The starting design is a 115-residue nanobody against TsaB, a subunit of the tRNA threonylcarbamoyltransferase complex, from a Poribacteria bacterium.

Target: MRVVALDTSARMGGVALQDGDHLLIDATVEMERKHSERLLPTLAWAMETVGWCGASVGLVAVTHGPGAFTGVRAGVTVAKTLAFGWGVDVVAFSTMDAIAHGHRHARRPLHVLFDARKQQVYSARYTPSAGGGRLVRMGDIACCLPDEALRDHAPDTLYVGDGSEAYRHVIEAKGGEIADGPAGLCRPGHVAALAARHVSDAASALPEAHALAPLYVRRPEAEVRADGADGR

Starting nanobody: QVQLVESGGGLVQAGGSLRLSCAASGFSGDILMMAWYRQAPGKEREWVAAILVIDDDTKYADSVKGRFTISRDNAKNTVYLQMNSLKPEDTAVYYCYVVSDSEYWGQGTQVTVSA

A model of the two together, with the target as the first chain:
């Protein structure tokens, strides 16, 4: 099955093209307030490069958040529109689960921190599965203050995501290690890999394309009022 | 400000042809898809045809396949619906529909097909 995977949840984003277990393209570009301008040209280039047409695509996959509000909305809109026009299903994954998939072979706890603006982070913790090769998310994704996210620091935790860059010195003072640079990114290739696994799982259900919406991690109303006008 | 300007509707005898057009302007983001919907009196609005901007891939409702053709002119941001072999059941208000940063609807143009 040919998968078109999209991610526009952060400053870096892009597209991946995967055929079964074969990743053909994993293209990450800086989007930064240009998600709607850069996503479609990047996809057009990718499909032309591998000789795909819309009729040959079997599934569209996208991150639906958490992340930059306008970026996530742009990605979800493109995914829904392509799924409708090509006559294929759409599947969505959390940004956090996609980042964690890149670290799926870790033998230590993983903590994903993503900048939620207004001095907050999206936070998710993961632990290695008993069989290995997978990280299991411990509870729901939270939106909270950095001090709250770091309160339960476990020894040997690996930190990833752009929120971990912002609080690097605090994390390192607690003995945490940060996965630097590209290792901390949400990669479109990981979204494609999650989608390919989802399809191979015969019990999987795909949501209807019109029901797909951005993942909103709600905050207490007082904290929402402190958030600025721009949903970046 | 986004504007969708439809034209080409009118009265035609069964078996005749019409060409609808919709000029789109004022968009701040890229257009993703252009489409036509229609609504007959007392019925729900139904999708007729769509064209994706990325690859010009087209899709048609079963009721119009082989009779209607959607196309676009990228230089003019205009979508067309060539309607051939018209039937009385094609009588409806036809709406232009455009997806970009949001969904946008035209005002509609009346198509009437007489027996």
């Amino acid at each position: 099955m040919r998968v078109v995977a999209l991610d526009t949840s952060a400053r870096m984003g892009g597209v991946a093209l995967q055929d079964g277990d074969h990743l053909l393209i994993d293209a990450t570009v800086e989007m930064e307030r240009k998600h709607s301008e850069r996503l479609l040209p990047t996809l057009a280039w990718a499909m032309e490069t591998v000789g795909w047409c819309g009729a040959s695509v079997g599934l569209v996959a996208v991150t639906h958040g958490p992340g930059a509000f306008t970026g996530v909305r742009a990605g979800v809109t493109v995914a829904k529109t392509l799924a409708f026009g090509w006559g294929v299903d759409v599947v969505a994954f959390s940004t956090m689960d996609a980042i964690a998939h890149g670290h799926r072979h870790a033998r230590r706890p993983l903590h994903v921190l993503f900048d939620a603006r207004k001095q907050q982070v999206y936070s998710a913790r993961y632990t290695p599965s008993a069989g290995g090769g997978r990280l299991v998310r411990m509870g729901d994704i939270a939106c909270c203050l950095p001090d709250e996210a770091l309160r339960d620091h476990a020894p040997d935790t690996l930190y990833v995501g752009d929120g971990s860059e912002a609080y690097r010195h605090v994390i390192e003072a607690k003995g945490g290690e940060i996965a630097d640079g590209p290792a901390g990114l949400c990669r479109p290739g990981h979204v494609a890999a999650l989608a390919a696994r989802h399809v191979s799982d015969a019990a999987s259900a795909l949501p209807e394309a019109h029901a797909l919406a951005p993942l909103y991690v709600r905050r207490p109303e007082a904290e929402v009022r402190a958030d600025g006008a721009d949903g970046r | 400000q986004v504007q969708l300007v439809e034209s080409g509707g009118g009265l035609v005898q069964a078996g005749g042809s019409l060409r609808l057009s919709c000029a789109a302007s004022g968009f701040s983001g890229d257009i993703l898809m252009m489409a036509w919907y229609r609504q007959a009196p007392g019925k729900e609005r139904e999708w007729v045809a769509a064209i994706l901007v990325i690859d010009d891939d087209t899709k048609y409702a079963d009721s119009v396949k082989g009779r209607f053709t959607i196309s676009r002119d990228n230089a003019k941001n205009t979508v067309y619906l060539q309607m051939n072999s018209l039937k009385p059941e094609d009588t409806a208000v036809y709406y232009c529909y455009v997806v970009s940063d949001s969904e946008y609807w035209g005002q509609g143009t009346q198509v009437t097909v007489s027996a």

Numbering is sequential along each chain, not an antibody scheme. The nanobody lies against a largely nonpolar, helical face of the target. In CDR1, Leu32 rests on target Leu40, Val78 and Thr81, and Met33 on Thr81 and Phe84, which framework Trp47 also meets. In CDR2, Leu52 covers target Thr81, Gly85 and Trp86, while Ile54 reaches Leu43 and Ala44. Binder Asp55 hydrogen-bonds to target Trp86, Asp57 lies against that same residue, and Lys59 hydrogen-bonds to the backbone of Phe84.

All structures and outcomes here are computed, so a prediction rather than an experiment decides each result.

## Trial 1: L32Y+V99A

With L32Y+V99A, predicted affinity falls. In CDR1, Tyr32 keeps target Leu40 and Val78 and gains a hydrogen bond to the Ser36 backbone, but gives up Thr81. In CDR3, Ala99 settles against Thr81, which valine only grazed. The new contacts bring no net benefit, and either swap could be responsible.

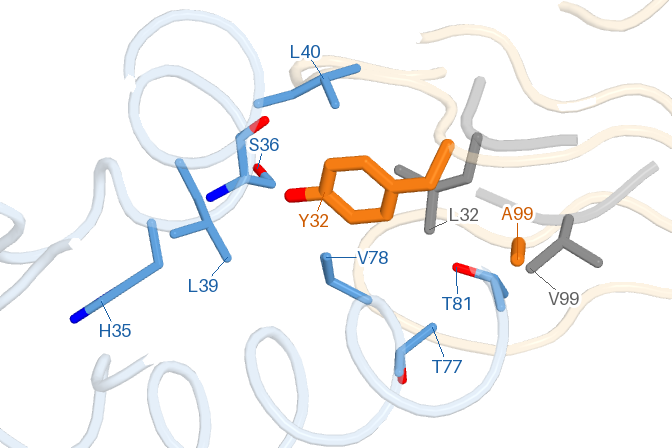
L32Y+V99A near target Ser36, Leu40, Val78 and Thr81, with old side chains gray, new ones orange and target residues blue. Each close-up shows one of several predicted models, with close polar atoms joined by dashes; the text counts only contacts that most of the models share.

## Trial 2: S102D

S102D leaves predicted affinity essentially unchanged. Ser102 in CDR3 has no stable partner, whereas aspartate forms a salt bridge with target Arg73. The attraction may only just repay the cost of taking water away from both charges.

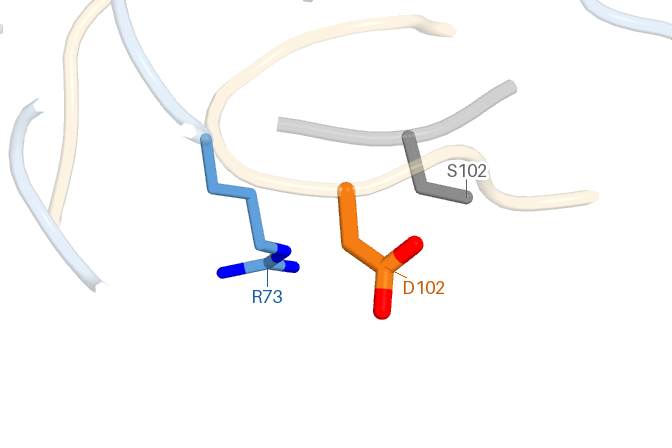
S102D beside target Arg73.

## Trial 3: V99L

V99L is predicted to impair binding. Leucine presses against target Thr81, where valine only brushed Thr77 and Thr81. Closer contact does not explain a loss, though the CDR3 backbone may prefer a β-branched residue such as valine.

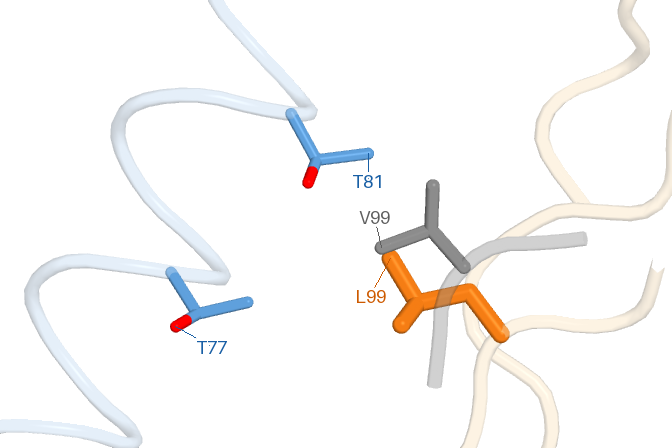
V99L beside target Thr77 and Thr81.

## Trial 4: L52F

L52F is expected to reduce affinity sharply, and the complex can no longer be modelled reliably. Leu52 fits against target Thr81, Gly85 and Trp86. Phenylalanine is also hydrophobic, but its broad, rigid ring probably does not fit that space.

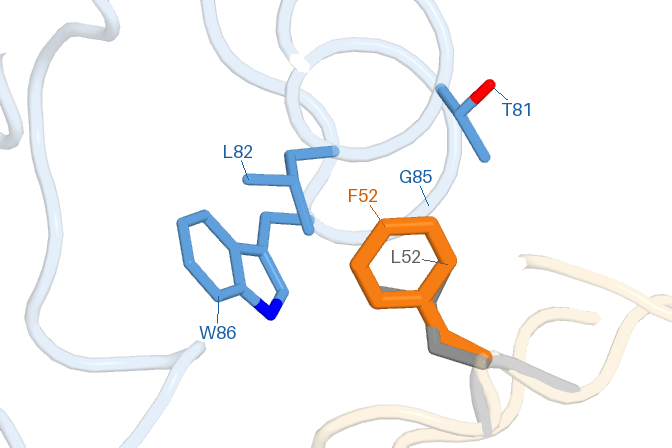
L52F laid onto the earlier pose, with target Thr81, Leu82, Gly85 and Trp86.

## Trial 5: I54N

Predicted affinity falls steeply with I54N, and no dependable binding mode emerges. Ile54 lies on target Leu43 and Ala44, whose side chains offer an amide no hydrogen-bond partner. This patch appears to need nonpolar cover.

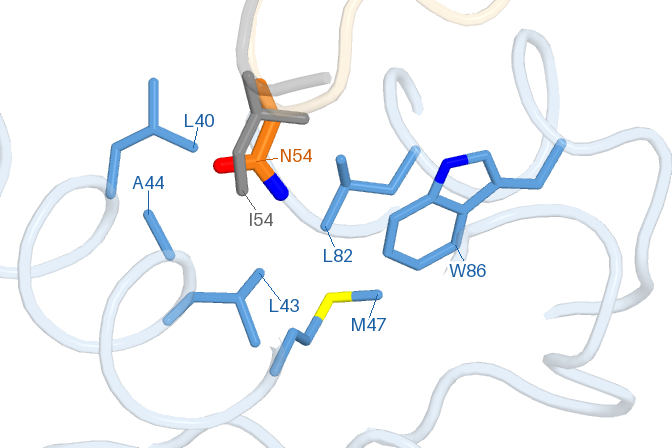
I54N laid onto the earlier pose, near target Leu43, Ala44 and Trp86.

## Trial 6: K59H

K59H is predicted to impair binding severely, leaving the nanobody's placement uncertain. Lys59 donates a hydrogen bond to the backbone of target Phe84, near the end of a helix. Histidine, shorter and mostly uncharged, probably cannot replace it there.

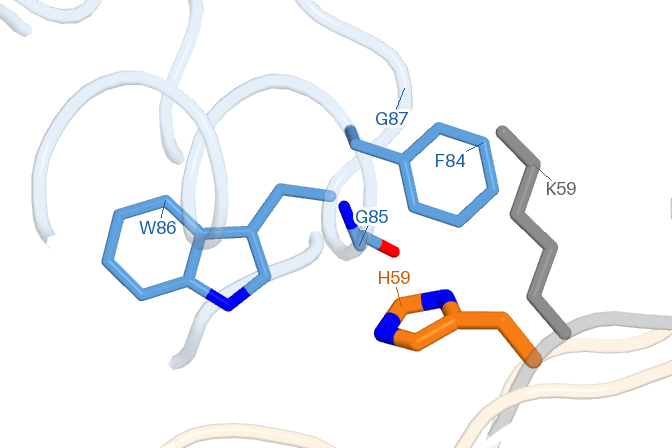
K59H beside target Phe84, Gly85, Trp86 and Gly87.

## Trial 7: L52R+I54W+K59I

Together, L52R+I54W+K59I are expected to reduce affinity greatly, and yield no trustworthy complex. The swaps put a charge where Leu52 met target Trp86, add bulk by Leu43 and Ala44, and remove the donor to the Phe84 backbone. Their effects cannot be separated, so tryptophan alone remains untested.

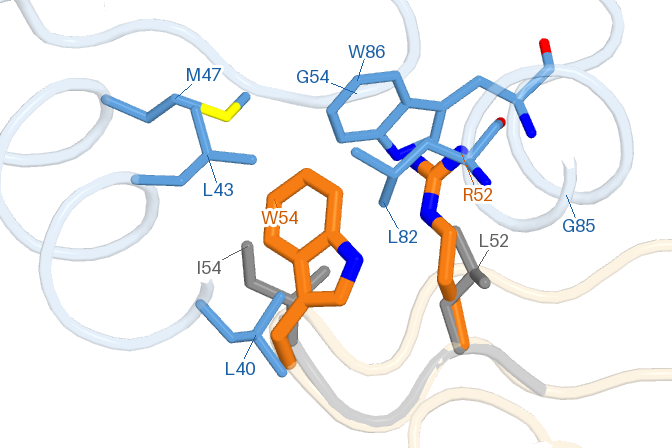
L52R and I54W laid onto the earlier pose, near target Leu43, Leu82 and Trp86.

## Trial 8: I31Y+M33W

I31Y+M33W brings a large fall in predicted affinity, with no settled binding mode. In CDR1, Ile31 only skims target Leu40, while flexible Met33 fits against Thr81 and Phe84. Either aromatic replacement might crowd the interface or distort the loop.

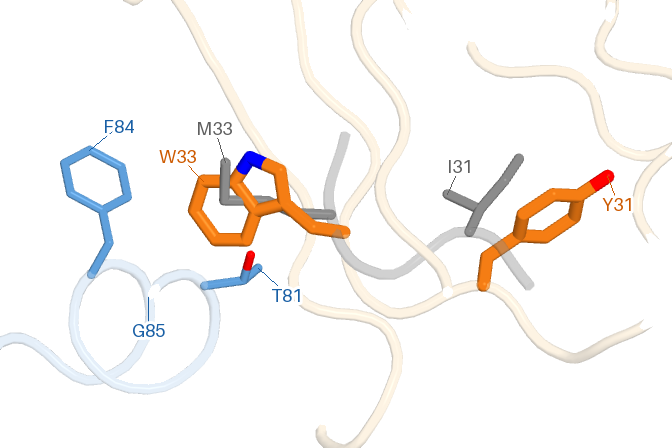
I31Y+M33W, with target Thr81, Phe84 and Gly85.

## Trial 9: D30P+I54F+V99I

D30P+I54F+V99I is predicted to improve binding, and this variant replaces the starting design as the current lead. The nanobody shifts on the target. Phe54 retains target Leu43 and Ala44 and adds Leu40, Met47, Leu82 and Trp86, spanning a hydrophobic patch between two helices. Pro30 rests on Ser36, which aspartate scarcely reached, and Ile99 makes only glancing contacts. Binder Leu32 loses Leu40. The ring is a plausible source of the gain, but the three swaps are not tested separately.

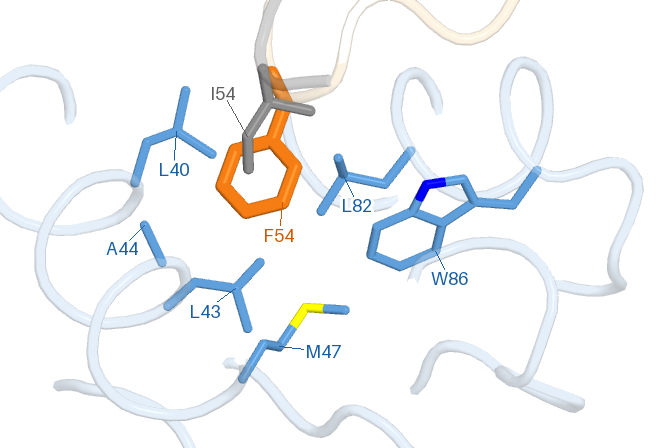
I54F, with the old binder laid onto the new pose, among target Leu40, Leu43, Ala44, Met47, Leu82 and Trp86.

## Trial 10: S28H+S102D

Predicted affinity rises with S28H+S102D, and both swaps join the current lead. Asp102 turns a faint contact with target Arg73 into a salt bridge, and binder Leu32 regains Leu40. Position 28 in CDR1 has no lasting target contact before or after. Since S102D was neutral in the starting design, the gain could reflect the shifted pose, an indirect effect of His28, or both.

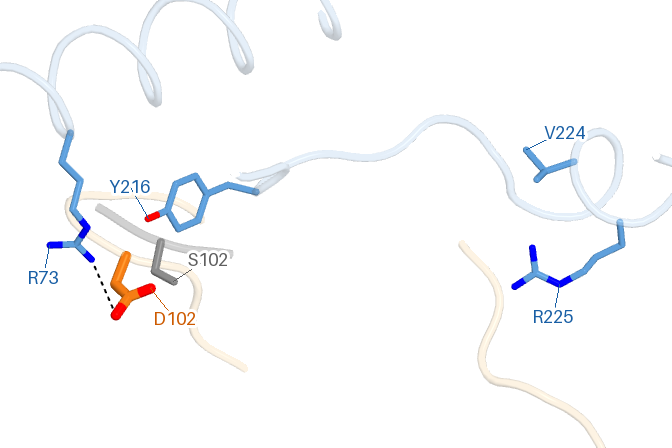
S102D with target Arg73, Tyr216, Val224 and Arg225.

## Trial 11: Y97S

Y97S makes no appreciable difference to predicted affinity and is not kept. Serine loses the tyrosine's marginal contact with target Tyr216, while binder Ile99 moves onto Leu215. The ring at this CDR3 position seems to contribute little.

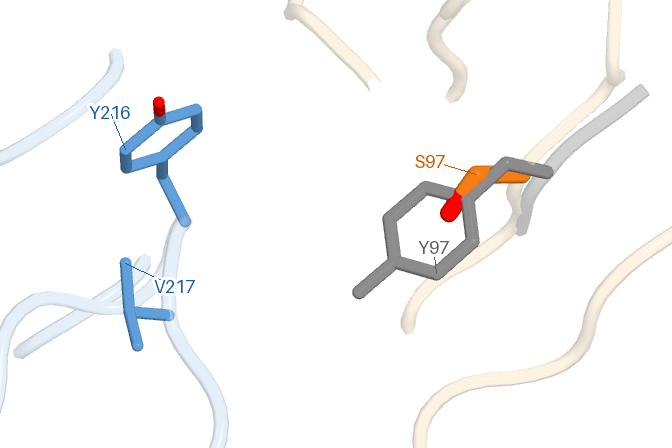
Y97S near target Tyr216 and Val217.

## Trial 12: F54L

F54L is expected to reduce affinity. Leucine holds target Leu43, Ala44 and Trp86 but loses Leu40, Met47 and Leu82. Binder Leu52 also loses Leu82, and Lys59 loses Gly85. This single swap supports a role for Phe54 itself: a smaller nonpolar side chain apparently leaves the patch underfilled.

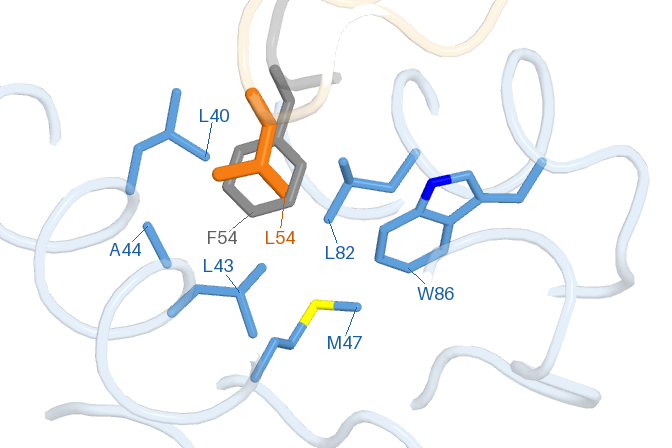
F54L among target Leu40, Leu43, Ala44, Met47, Leu82 and Trp86.

## Trial 13: A50T+L52G

A50T+L52G is predicted to impair binding drastically, and no reliable arrangement is found. Glycine removes the side chain that covered target Thr81, Leu82, Gly85 and Trp86, and may loosen CDR2. That is the likelier cause, although threonine also adds bulk where Ala50 just reached target Phe84.

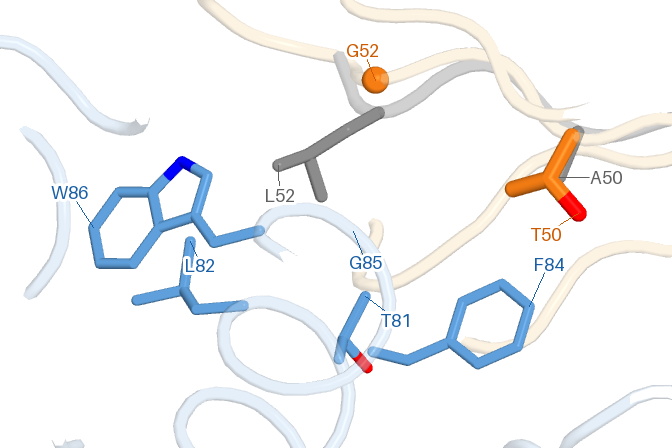
A50T+L52G laid onto the earlier pose, with target Thr81, Leu82, Phe84, Gly85 and Trp86.

## Trial 14: P30S+L32Q

Under P30S+L32Q, predicted affinity falls a long way. Ser30 hardly reaches target Ser36. Gln32 keeps only Val78, whereas leucine also met Leu40, Thr77 and Thr81. Both CDR1 positions become more polar and lose packing, and giving up proline may also make the loop more flexible.

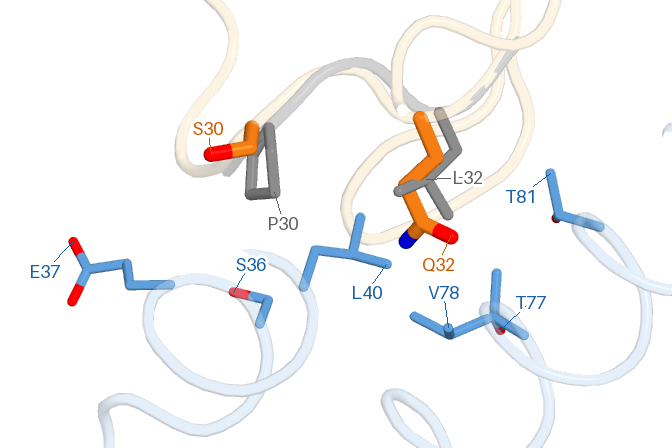
P30S+L32Q near target Ser36, Leu40, Thr77, Val78 and Thr81.

## Trial 15: L52S+D55M+D102F

L52S+D55M+D102F is expected to reduce affinity heavily, and the modelled complex becomes unreliable. The swaps remove Leu52's nonpolar bulk, Asp55's hydrogen bond to target Trp86 and Asp102's salt bridge to Arg73. No one loss can be singled out, though the result fits the earlier sensitivity at position 52.

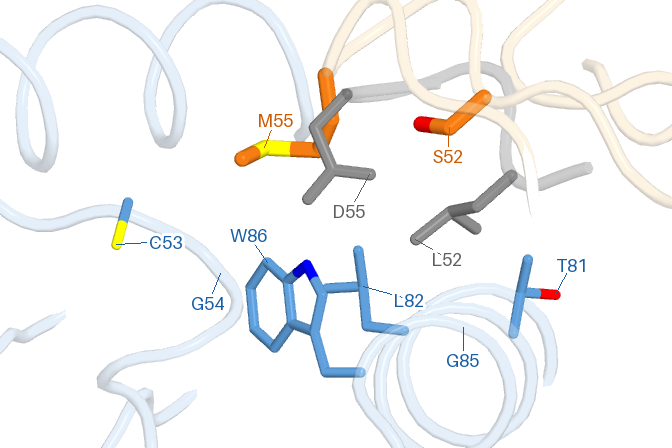
L52S and D55M near target Thr81, Leu82, Gly85 and Trp86.

## Trial 16: D57S

D57S is expected to enhance affinity and is carried into the current lead. At this CDR2 position, aspartate and serine alike only graze target Gly85 and Trp86. Elsewhere, binder Pro30 gains Leu40 and Ile99 gains Leu215. The local contacts do not explain the improvement, but shedding a charge near Asp55 may help the interface settle.

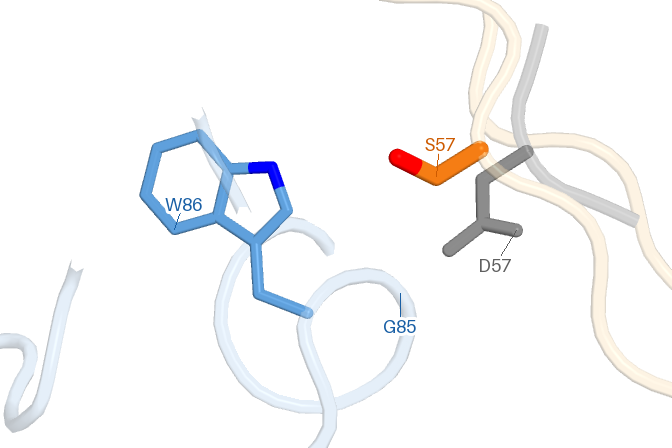
D57S beside target Gly85 and Trp86.

## The best design

The best design carries S28H+D30P+I54F+D57S+V99I+S102D. It is predicted to bind far better than the start, through a confidently modelled interface.

Final nanobody: QVQLVESGGGLVQAGGSLRLSCAASGFHGPILMMAWYRQAPGKEREWVAAILVFDDSTKYADSVKGRFTISRDNAKNTVYLQMNSLKPEDTAVYYCYVISDDEYWGQGTQVTVSA

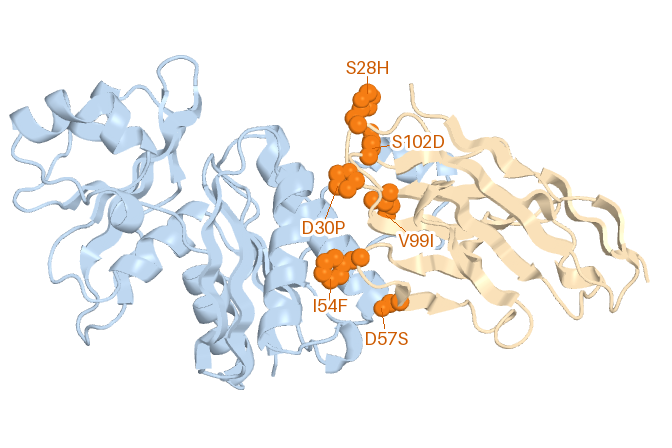
The final complex, with the target pale blue, the binder pale orange and the side chains that differ from the start as orange spheres.

## What this target wants

The predictions favor closely fitted hydrophobic side chains on the target's helical face. Binder position 54 does best with phenylalanine, which spans target Leu40, Leu43, Ala44, Met47, Leu82 and Trp86. Position 52 favors leucine against Thr81, Leu82, Gly85 and Trp86, and every variant replacing it fares far worse. In CDR1, Pro30, Leu32 and Met33 extend the cover from target Ser36 to Phe84, though the evidence for them comes from combined swaps.

Around this core, the predictions favor a long donor, Lys59, for the target Phe84 backbone, and serine over aspartate at 57. Binder Asp55 keeps its hydrogen bond to Trp86 and Asp102 pairs with Arg73, but neither shows a benefit in isolation. The final model also places binder Ile99 on target Leu215, framework Tyr37 on Val217, Trp47 on Phe84 and Val217, and Arg45 in a salt bridge with Glu221. The framework contacts are untested.

The predictions argue against resizing Leu52, putting a smaller or polar residue at 54, shortening Lys59, or using leucine at 99. Bulky aromatics at 31 and 33 and polar residues at 30 and 32 fare poorly as pairs. An added hydrogen bond or salt bridge does not by itself guarantee higher predicted affinity.